Walking a three-helix minibinder across a PadR family regulator

The target is a PadR family transcriptional regulator from bacteria, and the binder is a 79-residue minibinder.

Target sequence: MSGRCIPTSSPAEREKEGRRPERTIYRLTDSGREALVRVLGDILGHPRREYPHFAAGLMFMHHISRREAMGHLSSRVAALKATTEKLNKIMAELRAGGVSRLALIELEHKIAMLDAERRWVGNLEKEIAEGKLEWKVGIDPDYAKLRRRHGASTH
Starting binder sequence: GIHLELAGKYSLSLNVDNPEDVEQFFRLFKRIYEDSDGMSLEERQQIIDDILDTVESEPPSPETELAATMARFFYNYLL

Predicted complex (target, then binder):
Amino acid sequence: MSGRCIPTSSPAEREKEGRRPERTIYRLTDSGREALVRVLGDILGHPRREYPHFAAGLMFMHHISRREAMGHLSSRVAALKATTEKLNKIMAELRAGGVSRLALIELEHKIAMLDAERRWVGNLEKEIAEGKLEWKVGIDPDYAKLRRRHGASTH
Amino acid sequence: GIHLELAGKYSLSLNVDNPEDVEQFFRLFKRIYEDSDGMSLEERQQIIDDILDTVESEPPSPETELAATMARFFYNYLL
Repeated sequence: MSGRCIPTSSPAEREKEGRRPERTIYRLTDSGREALVRVLGDILGHPRREYPHFAAGLMFMHHISRREAMGHLSSRVAALKATTEKLNKIMAELRAGGVSRLALIELEHKIAMLDAERRWVGNLEKEIAEGKLEWKVGIDPDYAKLRRRHGASTH
Repeated sequence: GIHLELAGKYSLSLNVDNPEDVEQFFRLFKRIYEDSDGMSLEERQQIIDDILDTVESEPPSPETELAATMARFFYNYLL
């Protein structure tokens, strides 16, 4: 339910005895509740494209040296570790204080995603250090593949 | 350096020796990506084609390599 400024322009309720009328108490209408359900259903059920800040950096990574890239990736791993450690501590403290797991489910998801990224980036750093990743994208890219005609799409 | 004019909506002059140009390149890249949710497939493809037109018309340079990387990213993520 929406965070509440007290409710609604719907028909006034006589049960508001003793209340100031200065601010209308807002209630979710049936149509407001239906809209909330639709919006949440869309958010939960349909992934949206978000700007993939780190993935964009990975596409450009070959424009700097392996050594420079490894240094930055190492710093990223350290930052992700520090952040996940902090968030885990916060979540443990809140759980110990009686906050339900559901109230923390968004935080649980955030920690899981940061942890997955930390592991993935750590492995990438290891592979670069071991020489398992060729540091080039090709000298003769076929740019014709990147051109499309009238809605055609191929990967 | 190079100059990018994309889909009649975006423009950038890029010289990699100018740090401000490099920053603006990545800001433009992000802005186009975020704007793309409101674009038709044709508009998205036009952006890619305009980048490639510039890359193909210019001598190879660090700037054309950055632009080519941007075009490949948009191909992978916008189409």

The structures and the effects on binding described here were all calculated, and none was measured in an experiment.

The first variant carried the substitution F26I, in helix 1 of the binder. Compared with the starting design, which served as the first working design, it showed a predicted loss of affinity. Phe26 had packed on the target's Phe60, whereas Ile26 made no lasting contact with the target. Binder Glu56 did come to pack on target Tyr143, but this did not make up the difference. A likely reason is that isoleucine lacks the flat aromatic ring that suits a phenylalanine partner. Phe26 was kept.

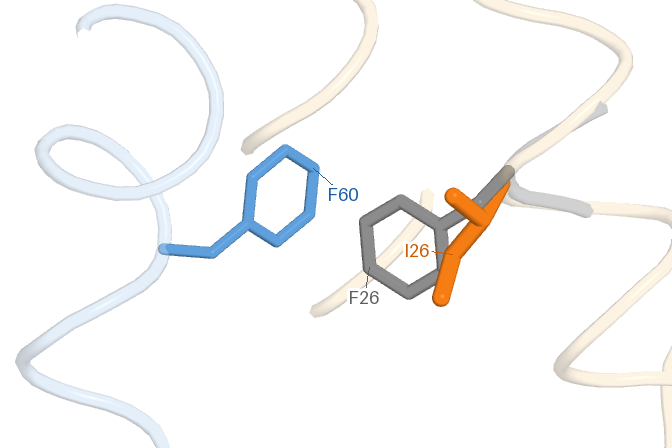
Close-up of F26I, with the old side chain in gray, the new one in orange and target residue Phe60 in blue. Only one of the repeated predictions is pictured each time, with dashes for its possible hydrogen bonds; the text counts only contacts that most of the models share.

Next came V55P, in the middle helix. Computed binding went down sharply, and the model could no longer place the binder on the target with any confidence. In the working design, Val55 packed on target Tyr143. Proline has no backbone NH to give to a helix and tends to kink one, so the damage probably reached well beyond this single contact. The working design kept its valine.

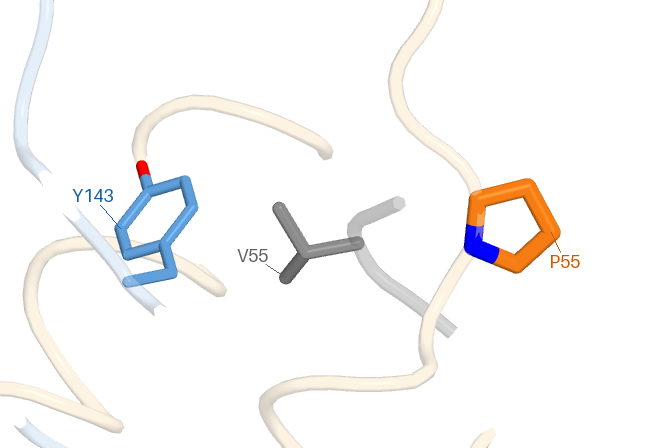
Close-up of V55P laid onto the earlier design's pose, with target residue Tyr143.

The substitution R44Y, also in helix 2, left predicted binding essentially unchanged. Arg44 sat close to the target's Arg49, two positive charges near each other. Tyr44 removed that clash of charge but made no stable contact of its own. Elsewhere, binder Asp49 formed a salt bridge with target Arg147, and binder Glu65 hydrogen-bonded to the backbone of target Ile139. These additions brought no net predicted benefit, so Arg44 stayed.

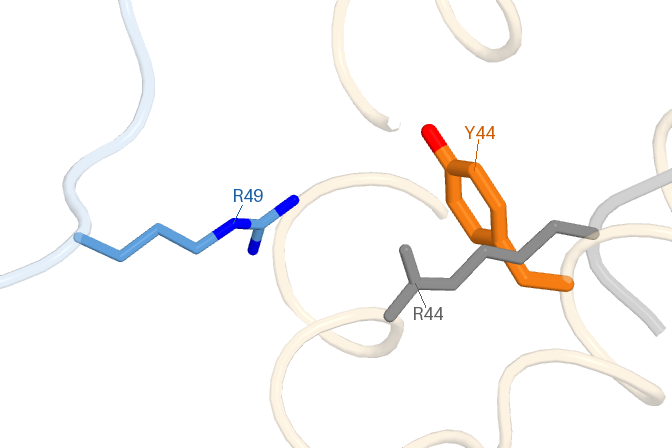
Close-up of R44Y, with target residue Arg49.

In helix 3, Y77W was also predicted to be neutral. Tyr77 packed on target Pro52, and its backbone hydrogen-bonded to Arg49. Trp77 still packed on Pro52 and reached Ala55 as well, but the backbone bond was gone. So were two contacts elsewhere: the hydrogen bond from binder Tyr33 to the backbone of target Glu50, and the packing of binder Gln45 on Arg148. The larger aromatic ring probably gained surface contact at about the price of what was lost. Tyr77 remained in the working design.

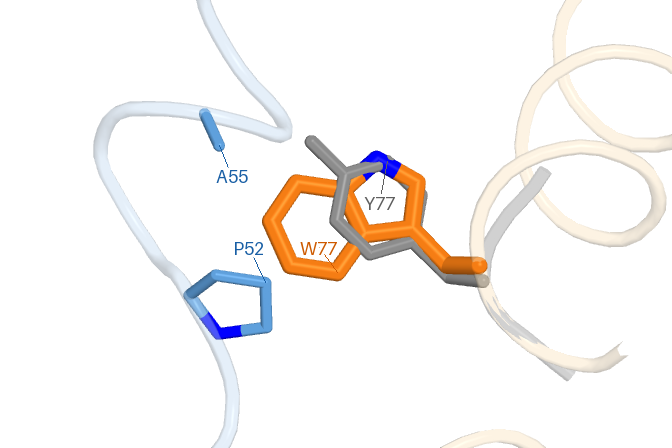
Close-up of Y77W, with target residues Pro52 and Ala55.

One residue further along, L78A made no real difference to computed binding. Leu78 lay at the edge of the interface, with only a marginal contact to target Arg49, and Ala78 kept that same slight touch. Trimming a side chain that does so little there would be expected to cost little. The leucine was retained.

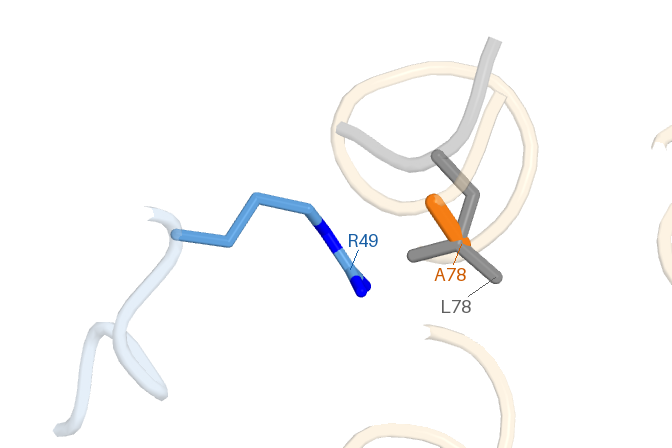
Close-up of L78A, with target residue Arg49.

The same position was then changed to valine, L78V. This time the calculation strongly disfavored the substitution, and the complex had no trustworthy predicted arrangement. Leu78 had made only that faint contact with Arg49, so lost contacts do not explain the result. Nor does smaller size, since the still smaller alanine was tolerated. The cause is left open, and Leu78 stayed.

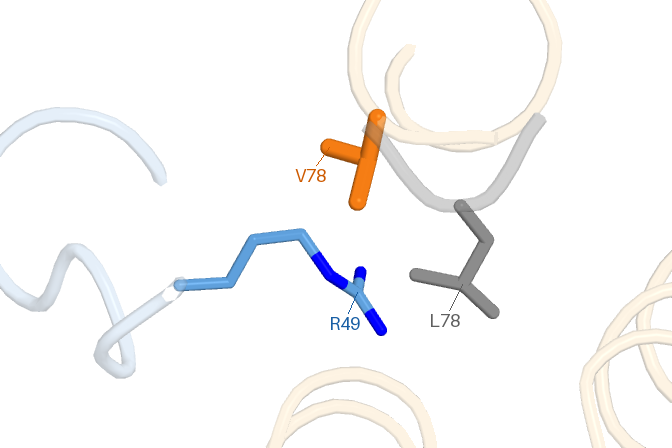
Close-up of L78V laid onto the earlier design's pose, with target residue Arg49.

A71K placed a long, charged side chain in helix 3, and it was expected to reduce affinity. Ala71 had just grazed target Leu146, while Lys71 found no settled partner. Binder Tyr75 gained packing on Tyr143, but binder Gln45 lost both its hydrogen bond to the backbone of Leu146 and its packing on Arg148, and binder Ile48 lost its packing on Leu146. Lysine may simply be too bulky and too polar beside that leucine. Ala71 was kept.

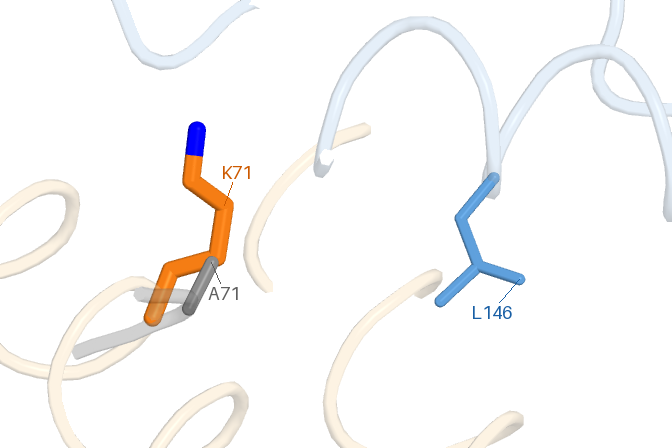
Close-up of A71K, with target residue Leu146.

With Q45R, in helix 2, predicted binding was far weaker, and no reliable placement on the target emerged. Gln45 had hydrogen-bonded through its side chain to the backbone of target Leu146 and packed on Arg147 and Arg148. An arginine here brings a positive charge up to two target arginines, and repulsion is a plausible reason for the loss. The neutral glutamine remained.

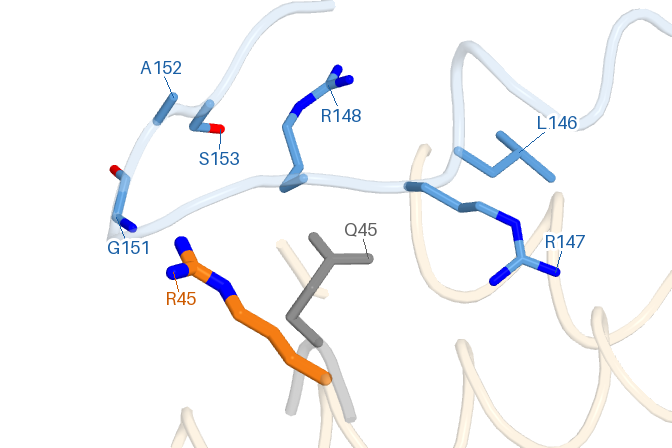
Close-up of Q45R laid onto the earlier design's pose, with target residues including Leu146, Arg147 and Arg148.

Position 26 was revisited with F26L, which again gave a predicted loss. Like isoleucine before it, Leu26 had no steady contact with the target, so the packing of Phe26 on Phe60 disappeared. A new salt bridge between binder Asp49 and target Arg147 did not compensate. Two greasy but non-aromatic side chains had now fallen short, which suggests that the aromatic ring matters here. Phe26 stayed in place.

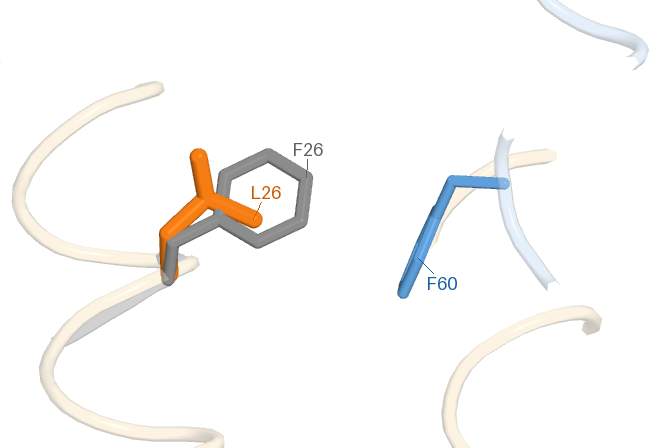
Close-up of F26L, with target residue Phe60.

F29Y, one turn along helix 1, was disfavored by the calculation. Phe29 packed on target residues Tyr51, Ala56 and Phe60; Tyr29 kept the last two but lost Tyr51. Around it, Asp49 and Leu52 of the binder picked up contacts with target His150, and Glu56 packed on Arg147, while Gln45 lost its hydrogen bond to the Leu146 backbone and its packing on Arg148. The added hydroxyl found no hydrogen-bonding partner on the target, which may be part of the cost. Phe29 was retained for the time being.

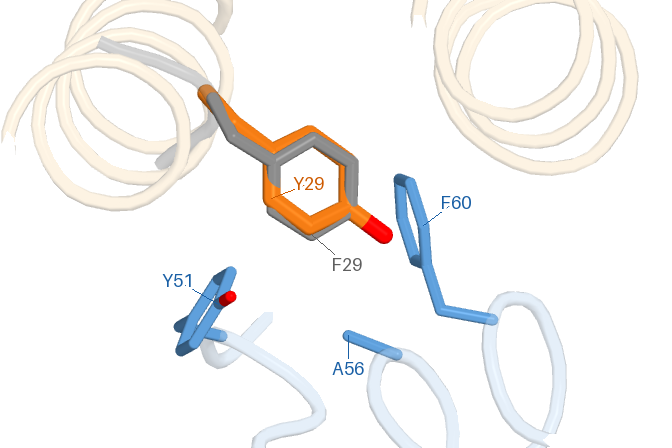
Close-up of F29Y, with target residues Tyr51, Ala56 and Phe60.

R44F returned to position 44, and here computed binding went down. Phe44, like Tyr44, relieved the closeness of two positive charges but made no lasting contact. The backbone of binder Ser36 gained a hydrogen bond to Arg49, and Ile48 lost its packing on Leu146. Phenylalanine differs from the tolerated tyrosine only by lacking a hydroxyl, so an exposed, fully greasy ring may be the less suitable choice. Arg44 stayed.

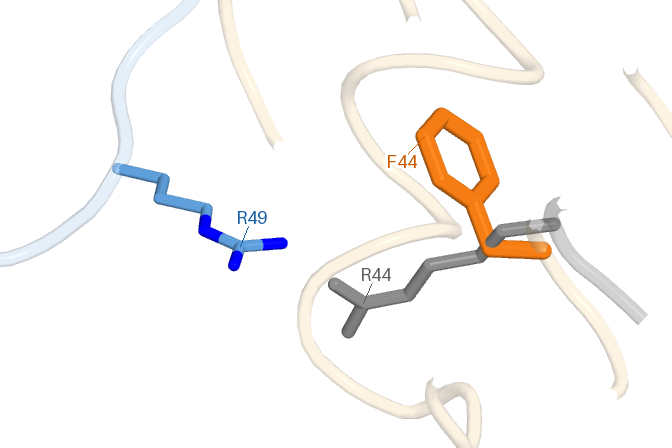
Close-up of R44F, with target residue Arg49.

Y75E, in helix 3, came out with weaker predicted binding. Tyr75 had packed on target Leu146 and Arg148 and hydrogen-bonded to Arg148. Glu75 instead formed a salt bridge with Arg147, a sensible match of opposite charges. The tyrosine's contacts were lost, however, along with those of Gln45 to Leu146 and Arg148 and of Ile48 to Leu146, although Arg72 gained packing on Tyr143. One new salt bridge apparently could not replace that wider contact. Tyr75 was kept.

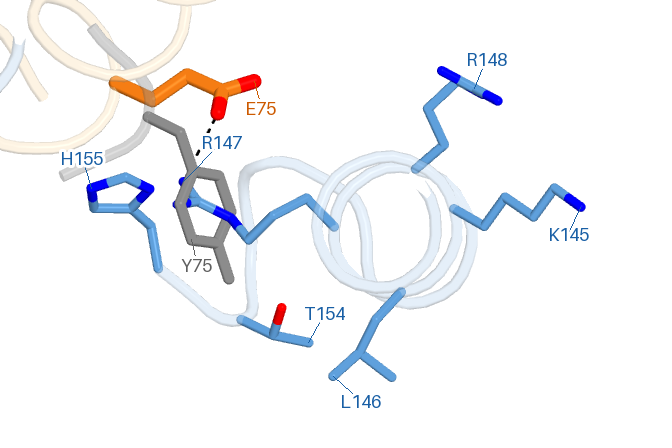
Close-up of Y75E, with target residues including Leu146, Arg147 and Arg148.

E65R reversed the charge of a residue at the edge of helix 3, and it was expected to enhance affinity. Both Glu65 and Arg65 made only a glancing contact with target His63, and no other change in contacts accompanied the substitution. The contacts therefore do not explain the gain. Arg65 was carried forward, and every later variant was built on it.

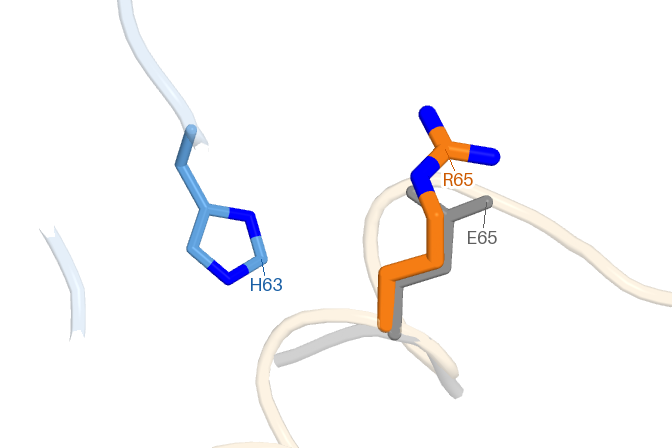
Close-up of E65R, with target residue His63.

On this new working design, F29Q replaced an aromatic side chain in helix 1 with a polar one. Predicted binding was stronger again. Phe29 now packed on target Ala56 and Phe60. Gln29 kept Phe60, gave up Ala56 and formed a hydrogen bond to Tyr51, while binder Phe73 also came to pack on Tyr51. Glutamine can pair with a polar group that phenylalanine cannot satisfy, which may account for the gain. Gln29 joined Arg65 in the working design.

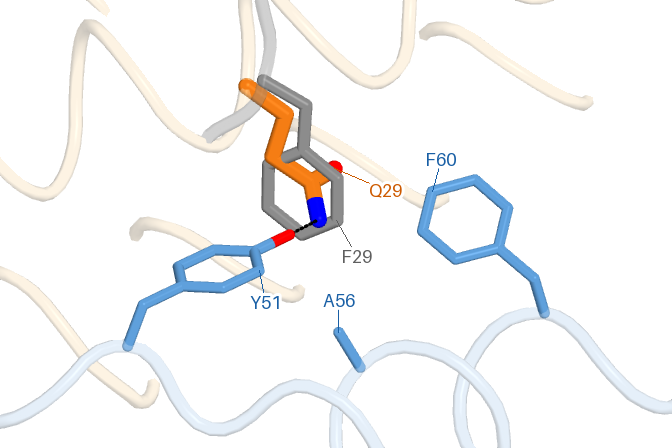
Close-up of F29Q, with target residues Tyr51, Ala56 and Phe60.

F73V, in helix 3, brought a predicted loss. Phe73 packed on target residues Tyr51, Pro52, Ala56 and Met59. Val73 held on to Met59 and touched Phe60, but the other three contacts were gone. The smaller side chain probably cannot cover the same patch. Phe73 stayed.

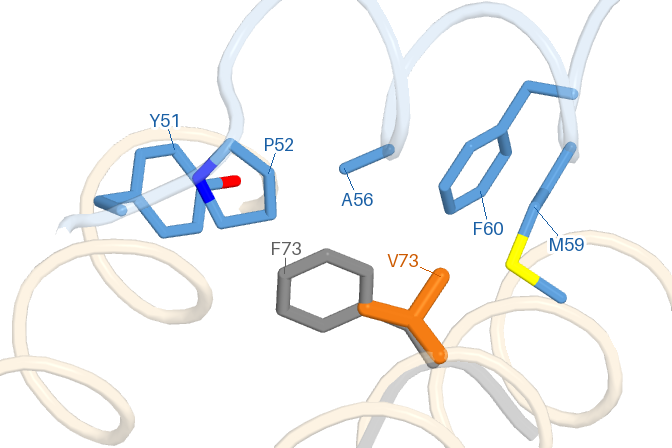
Close-up of F73V, with target residues Tyr51, Pro52, Ala56, Met59 and Phe60.

K30E reversed a charge in helix 1, and the calculation saw no meaningful change. Lys30 packed on target Tyr51 and His53. Glu30 did the same and added a hydrogen bond to His53, but the salt bridge between binder Arg72 and target Asp140 was lost. The gain and the loss may roughly cancel. Lys30 was retained.

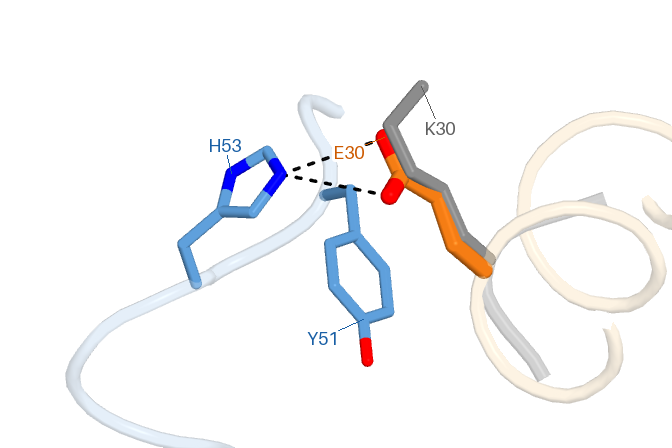
Close-up of K30E, with target residues Tyr51 and His53.

E56Q, in helix 2, likewise left computed binding about where it was. Glu56 formed a salt bridge with target Arg147. Gln56, which has no charge, made a hydrogen bond to Arg147 instead and packed on Tyr143, while the Arg72–Asp140 salt bridge again disappeared. Keeping a polar link to the arginine may have softened the loss of charge. Glu56 remained.

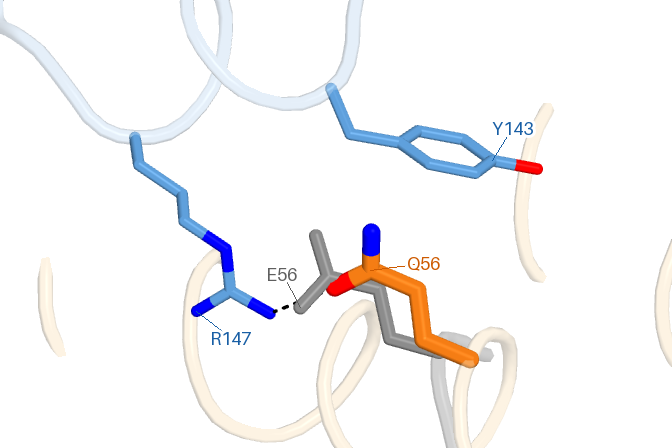
Close-up of E56Q, with target residues Tyr143 and Arg147.

L52I, also in helix 2, was predicted to bind about as well as the working design. Leu52 packed on target Tyr143, Leu146 and Arg147, and its backbone hydrogen-bonded to Arg147. Ile52 kept all the packing but not the backbone bond. The two side chains are similar in size and greasiness, which fits the small effect. Leu52 stayed.

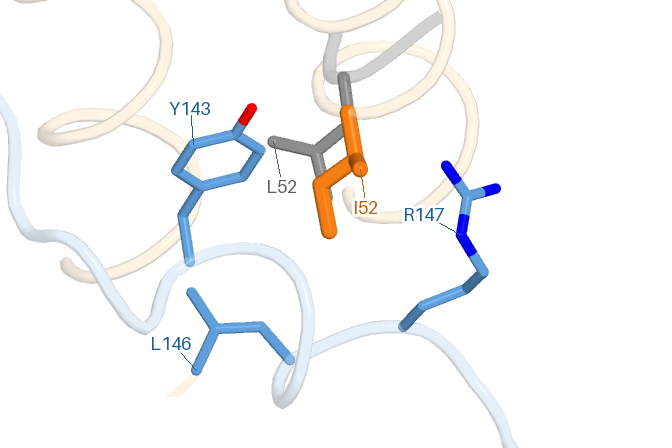
Close-up of L52I, with target residues Tyr143, Leu146 and Arg147.

The best design overall was therefore the starting binder with E65R and F29Q, and its predicted binding was much stronger than that of the start.

Final binder sequence: GIHLELAGKYSLSLNVDNPEDVEQFFRLQKRIYEDSDGMSLEERQQIIDDILDTVESEPPSPETRLAATMARFFYNYLL

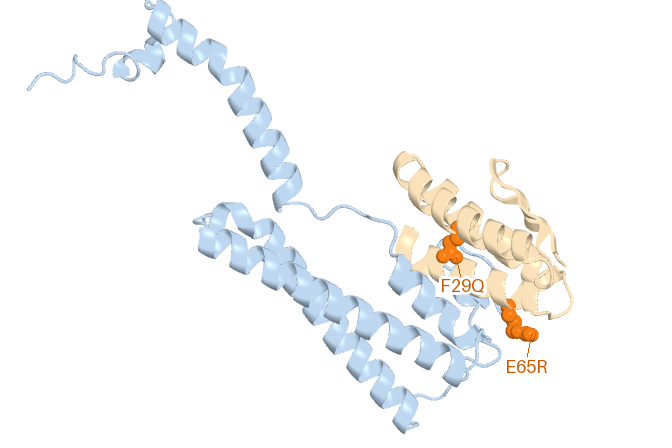
The whole final complex, with the target in pale blue, the binder in pale orange and the side chains that differ from the start, Arg65 and Gln29, as orange spheres.

Taken together, the predictions favor a binder that meets this target with two kinds of surface. Around target residues Tyr51 to Phe60, they favor aromatic side chains at positions 26 and 73: isoleucine and leucine both fell short at 26, as did valine at 73. Position 29, between them in space, is different. There glutamine was favored over phenylalanine, while tyrosine had been disfavored in the earlier background, so a polar group seems to help only if it finds a partner.

Around target residues Tyr143 to Arg148, the predictions favor a neutral, hydrogen-bonding glutamine at position 45, a greasy side chain at 52, where leucine and isoleucine did about equally well, and tyrosine rather than glutamate at 75. Position 56 can apparently be either glutamate or glutamine, both of which engage Arg147. Asp37 and Asp53 form salt bridges with Arg49 and Arg147 in the final model, and Tyr33 bonds to the Glu50 backbone, but none of these three was varied, so their importance is only inferred.

The things to avoid are extra positive charge at position 45, proline within helix 2 at position 55, and lysine at the tight position 71. Opposite charge alone is no guarantee, as Y75E showed. Positions at the rim also deserve care: arginine at 65 was favored and valine at 78 strongly disfavored, and in neither case do the contacts say why.